Tuning a minibinder against diaminopimelate epimerase

The target is diaminopimelate epimerase from Acidobacteriota.

Target sequence: MVLSTRTGLKRYFPREQDPRGKYIFESELGQPFFDPQTIPMRDTPVEKVIGYELPVNGEKFQITAMQMGNPICCIFVDDFDALDWRRIGKTIENHPQFPDRTNVVFVRVLERKLIELRIWERGVGETTASGTCSCGGAVAAMVNEKADRDVRVLMEGGEVKINWRSDNEVVITGSAEVVYSGQWLSDKLYSLS

Starting binder: GPVTFEIFRAKAMGEYLALVDTPPEQRGRSLTLIAELDGKRVIWDVDLVTDEPQVVTPASEAR

Structure prediction before any mutation:
């Protein structure tokens, strides 16, 4: 998404004696939009999709949905194993009220500063990590007053921190490892392997 | 001087990020980085448009 390209990468070296040390990056991912037109959602007569009852094959799920680089639909759960979240995720991904489909994020709030996710990505299915879905899950918890505006997010693939600032910008902080470095001289091509 | 780059694995984001540092004399040019990472071919298309370091996500055909 173009939003991820407006990121700022901040490089933090732990110490010089650790040349393969982790970088800590901090990236601004933009602002969440909860209005149905922007997400987008059709046939959804509310100003903001926060705590909205979505009909799903004779069942109803309370959702919080947003545009955050992608459409993201969040559902709070107490226990991931208490529901078939993969089946529900697939059904909601393709729900008629989401004309562009949606990512589906199941959010377990452990503490006001700690949440855990399971992710069903649009067009992909189950994944173990996603930056935009992490932001979406955290923002959903924050806007529903279940979490503070600065949280740790646990996923099967790792952990990030999400801060929803007072200027409405959502900031992700995480670690990244250098896997290659190089330079491009104007007369040479380099390929990475 | 040369364009310098670093490729990062940001596992918790599910991304491979390229940090590209462009000297002023290289602005307006384009660069394609290609790597095989985790058994997958990853491609970054970079327009060298700023003197500030750029963070680039992979080309969207993987999406």

Every structure and binding outcome here is computed, not measured.

Q: Round 1 makes F8L, G14D and D21R in the starting binder, our first parent. Binder Phe8 packs against target Leu9, Tyr23 and Ala176 through Val178, Gly14 grazes target Ala129, and Asp21 has no lasting contact. True or false: predicted binding falls below the parent's.

A: False; predicted binding improves, making this the parent. Leu8 keeps those partners except Leu9, and Arg21 hydrogen-bonds to target Tyr23. That bond may help offset placing Asp14 near the target's like-charged Glu121.

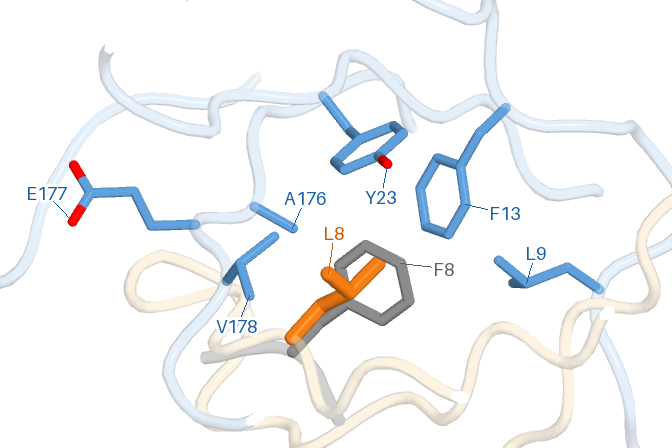
F8L near target Tyr23 and Val178, with the old side chain gray, the new one orange and target residues blue. In every panel, a dashed line is a polar contact in that particular model; the discussion ignores those that don't recur across predictions.

Q: Round 2 makes A10M and M13Q. Binder Ala10 touches target Phe25 and Ala176; Met13 touches target Phe25, Gly131 and Ile172. Could you judge whether the modelled binder gets better or worse?

A: Better, by prediction, and both mutations carry forward. Met10 rests on Ala176 and Gln13 on Gly131 and Ile172, while binder Leu8 and Val55 take up Phe25. Repacking around that ring may explain the gain.

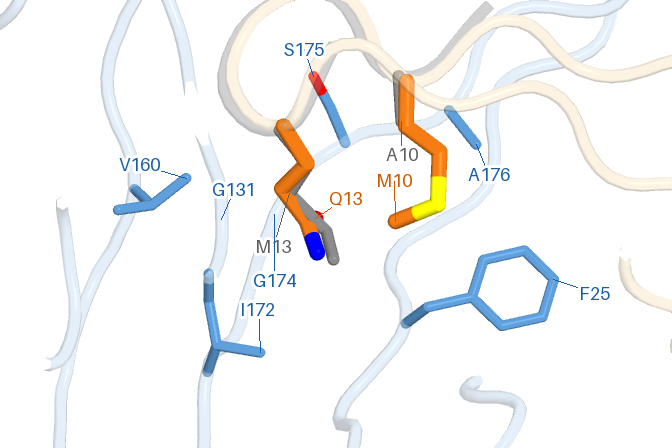
M13Q and A10M near target Phe25, Gly131, Ile172 and Ala176.

Q: Round 3 makes A18L, where binder Ala18 has no persistent target contact. Is affinity expected to rise or fall?

A: It is expected to rise, so this becomes the parent. Leu18 also stays clear of the target, leaving the gain unexplained by contacts.

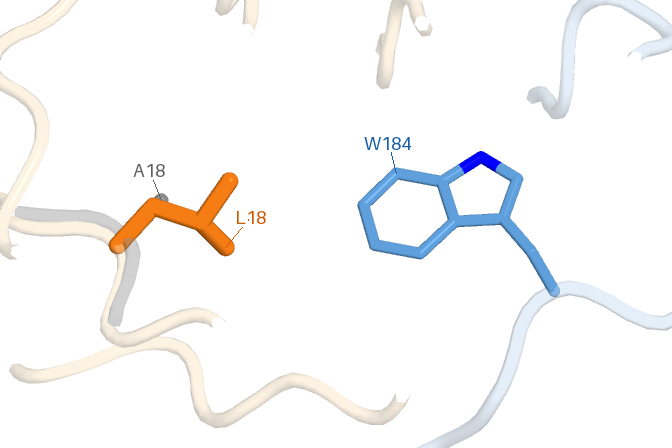
A18L with target Trp184.

Q: Round 4 makes A12L, Q13N and T57E. In the current parent, Ala12 and Gln13 form backbone hydrogen bonds with target Ser130 and Gly131, and Thr57 hydrogen-bonds to target Thr7. True or false: predicted binding weakens.

A: True, by a wide margin, so the parent stays. All these bonds vanish, and Leu12 takes over Gln13's place against target Val160 and Ile172. The bulkier residue may push the loop out of register.

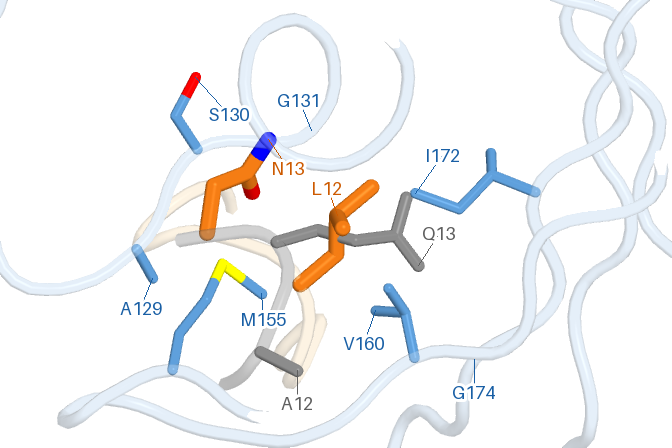
A12L and Q13N near target Ser130, Gly131, Val160 and Ile172.

Q: Round 5 makes F5S and E15F. Binder Phe5 lies against target Tyr180 and Gly182 through Trp184; Glu15 hydrogen-bonds to target Tyr12. Would you predict a better or a worse binder?

A: Far worse in the prediction, and both are dropped. Ser5 keeps the backbone bond to Gly182 and hydrogen-bonds to Trp184 but leaves Tyr180, while Phe15 only brushes Tyr12. Lost aromatic packing and the lost Tyr12 bond could both matter.

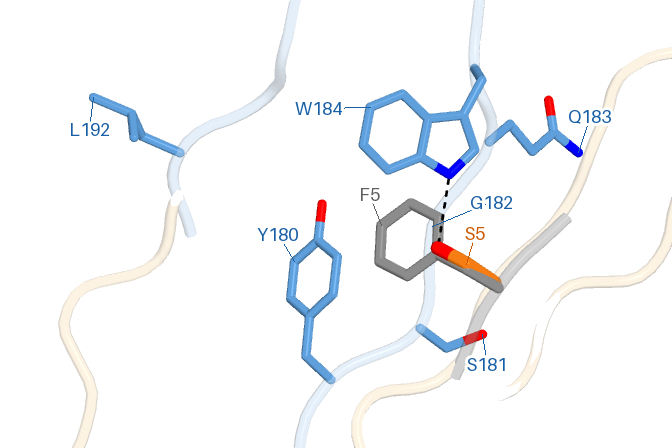
F5S near target Tyr180, Gly182 and Trp184.

Q: Round 6 makes M10N and T57V. Binder Met10 now spans target Phe25, Gly174 and Ala176, and Thr57 bonds to target Thr7. Assess whether predicted affinity goes up or down.

A: Predicted affinity goes down, and the parent stands. Asn10 retains only Ala176, and Val57, lacking a hydroxyl, packs on target Arg6 instead. A short polar amide probably suits the greasy Phe25 patch poorly.

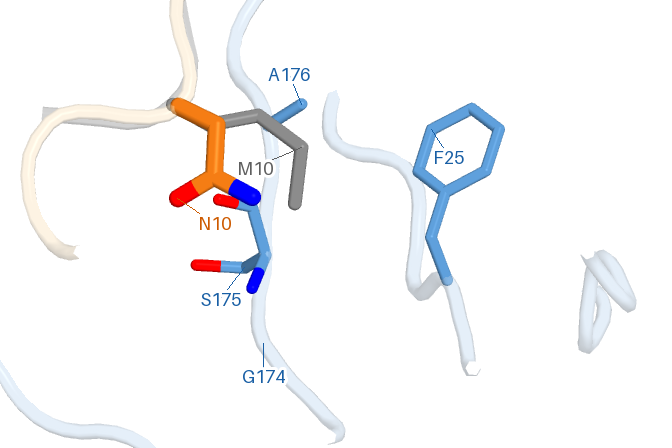
M10N near target Phe25, Gly174 and Ala176.

Q: Round 7 makes E36A, where binder Glu36 just brushes target Leu192. True or false: the variant is predicted to bind less well than the parent.

A: False; predicted binding is comparable, and the parent is kept. Ala36 gains a backbone bond to Leu192 and touches target Ser193, but this edge seems to contribute little.

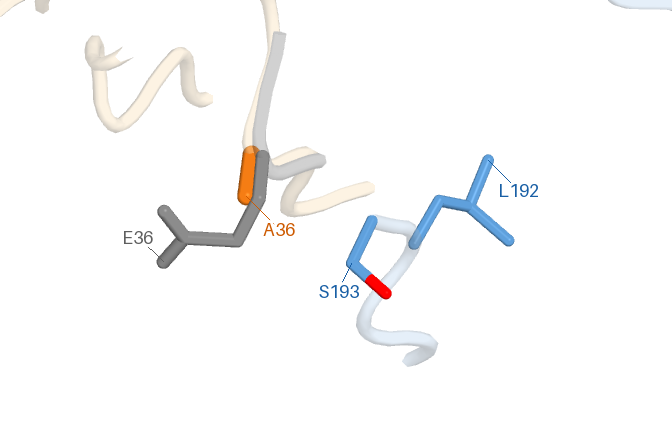
E36A beside target Leu192 and Ser193.

Q: Round 8 makes K11N, E15L and R21M. Binder Lys11 skims target Ala129, Gly157 and Ser175, while Glu15 and Arg21 hydrogen-bond to target Tyr12 and Tyr23. Could you say whether the modelled binder improves or worsens?

A: It worsens in the model, so none carries forward. Asn11 remains marginal, and Leu15 and Met21 lose hold of the target, plausibly because neither can replace those bonds to tyrosine.

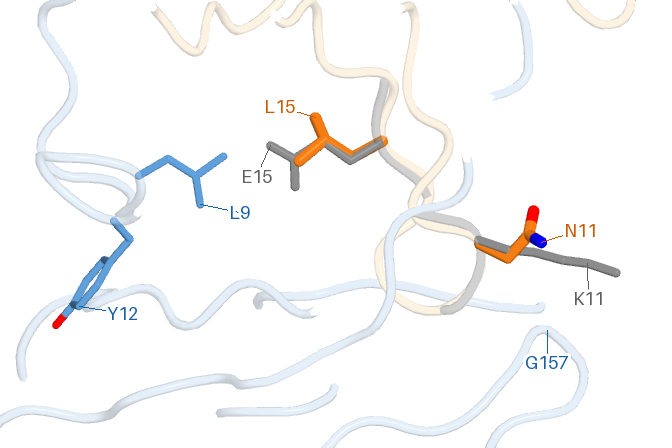
K11N and E15L near target Tyr12 and Gly157.

Q: Round 9 makes Q13L. Binder Gln13 packs against target Gly131, Val160 and Ile172, with a backbone bond to Gly131. Is a gain or a loss of affinity expected?

A: A large loss is expected, and Gln13 stays. Leu13 keeps only Ile172, and the loop's backbone bonds to target Ser130 and Gly131 both disappear. Since methionine and glutamine can each bond to Gly131 while leucine and asparagine do not, the site may need a longer side chain without an early branch.

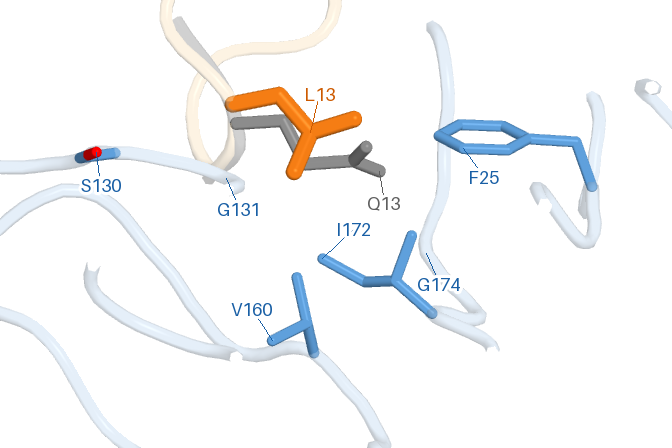
Q13L near target Ser130, Gly131, Val160 and Ile172.

Q: Round 10 makes A35M and E36M; both original binder residues lightly touch target Leu192. True or false: computed binding drops.

A: False; computed binding is about level, and the parent remains. Met35 reaches target Tyr180 and Met36 finds no stable partner, again suggesting little to gain at this edge.

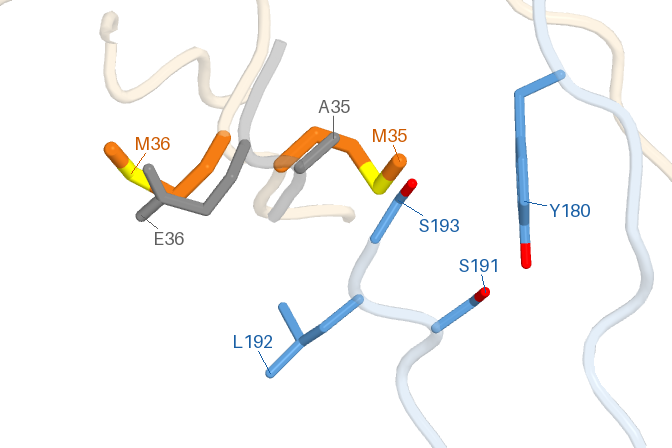
A35M and E36M near target Tyr180 and Leu192.

Q: Round 11 makes I34R. Binder Ile34 forms backbone bonds with target Tyr190 and Leu192. Would you expect a better or a worse binder?

A: Neither; predicted binding is similar, so Ile34 stays. Arg34 preserves the bonds, suggesting that the backbone does the work here.

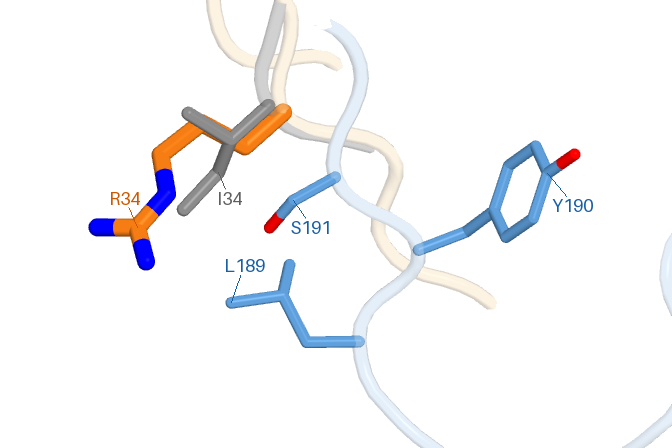
I34R near target Leu189, Tyr190 and Ser191.

Q: Round 12 makes F5E, E6R and T32E. Binder Phe5 packs between target Tyr180 and Trp184, Glu6 hydrogen-bonds to target Tyr23, and Thr32 touches target Leu189. Assess the likely direction of predicted affinity.

A: Predicted affinity falls sharply, and all are discarded. Glu5 keeps most of its neighbors and Arg6 still bonds to Tyr23, but binder Arg21 no longer does, and Glu32 leaves Leu189. Putting charge among aromatic rings may be part of the cost.

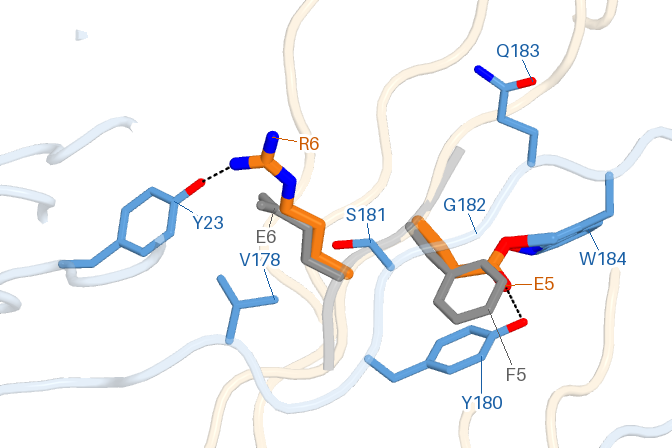
F5E and E6R near target Tyr23, Tyr180 and Trp184.

Q: Round 13 makes R9K, K11L and I34V. Binder Arg9 has a backbone bond to target Glu177, Lys11 skims target Ser175, and Ile34 pairs with target Tyr190 and Leu192. True or false: the variant trails the parent in predicted binding.

A: True, by far, so the parent holds. Lys9 keeps its bond and Leu11 gains one to Ser175, but Val34 loses its pairing and the loop's bonds to target Ser130 and Gly131 go. Leu11 may pull the loop aside, though no mutation is isolated.

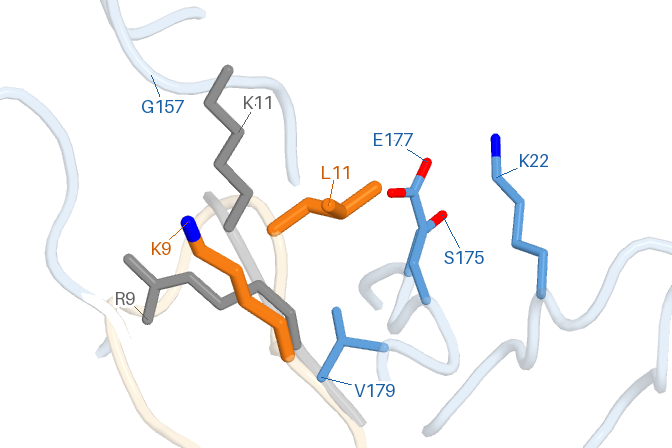
K11L and R9K near target Ser175 and Glu177.

Q: Round 14 makes L8F and I34T. Binder Leu8 sits among target Tyr23, Phe25, Ala176 and Val178; Ile34 pairs with target Tyr190 and Leu192. Could you judge whether predicted binding gets better or worse?

A: Predicted binding gets worse, and neither is kept. Phe8 has the same partners, but binder Glu6, Leu19 and Arg21 lose their bonds or packing with Tyr23, perhaps crowded by the ring. Thr34 also trades its Leu192 bond for one to target Ser191.

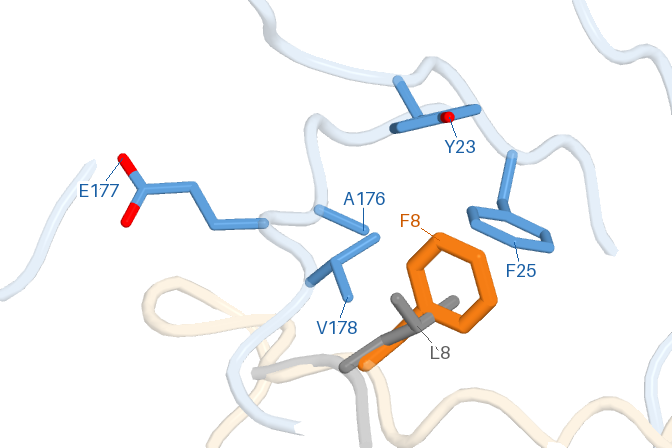
L8F among target Tyr23, Phe25, Ala176 and Val178.

Q: Round 15 makes L8V and R21M. Binder Leu8 packs by target Tyr23 and Phe25, and Arg21 bonds to Tyr23. Is affinity expected to grow or shrink?

A: It is expected to shrink, leaving the parent unchanged. Val8 keeps leucine's partners and adds target Glu177, while Met21 again loses Tyr23. That missing bond is a plausible cause, though the smaller valine could contribute.

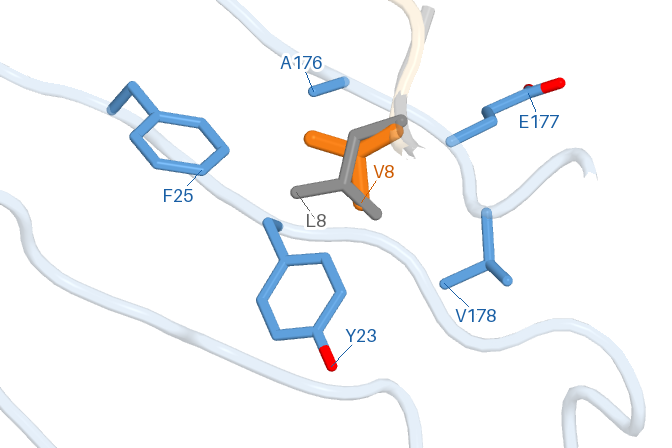
L8V among target Tyr23, Phe25, Glu177 and Val178.

The best design comes from round 3 and carries F8L, A10M, M13Q, G14D, A18L and D21R. It is predicted to bind far better than the starting binder, with a confidently modelled interface.

Final binder: GPVTFEILRMKAQDEYLLLVRTPPEQRGRSLTLIAELDGKRVIWDVDLVTDEPQVVTPASEAR

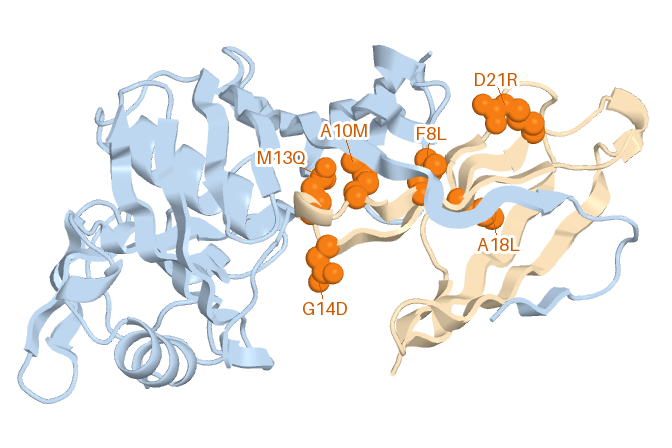
The final complex, target pale blue and binder pale orange, with side chains that differ from the start as orange spheres.

The predictions favor a binder whose Val3, Phe5, Ile7 and Arg9 pair through their backbones with the target stretch from Glu177 to Trp184. They favor an aromatic side chain at binder position 5, and leucine at 8 and methionine at 10 against target Phe25. Binder positions 6, 15 and 21 appear best with polar groups that bond to target Tyr23 or Tyr12, and 57 with a hydroxyl for target Thr7. Most of these preferences come from combined mutations and remain inferences.

The clearest single-site preference is glutamine over leucine at binder position 13, where a small Ala12 and Gln13 hold the loop against target Ser130 and Gly131. Binder position 36 tolerates change, as does 34 when its backbone pairing survives. The predictions argue against bulk at 12, early branching at 13, small or charged residues at 5, and trading the bonds to tyrosine for hydrophobic side chains.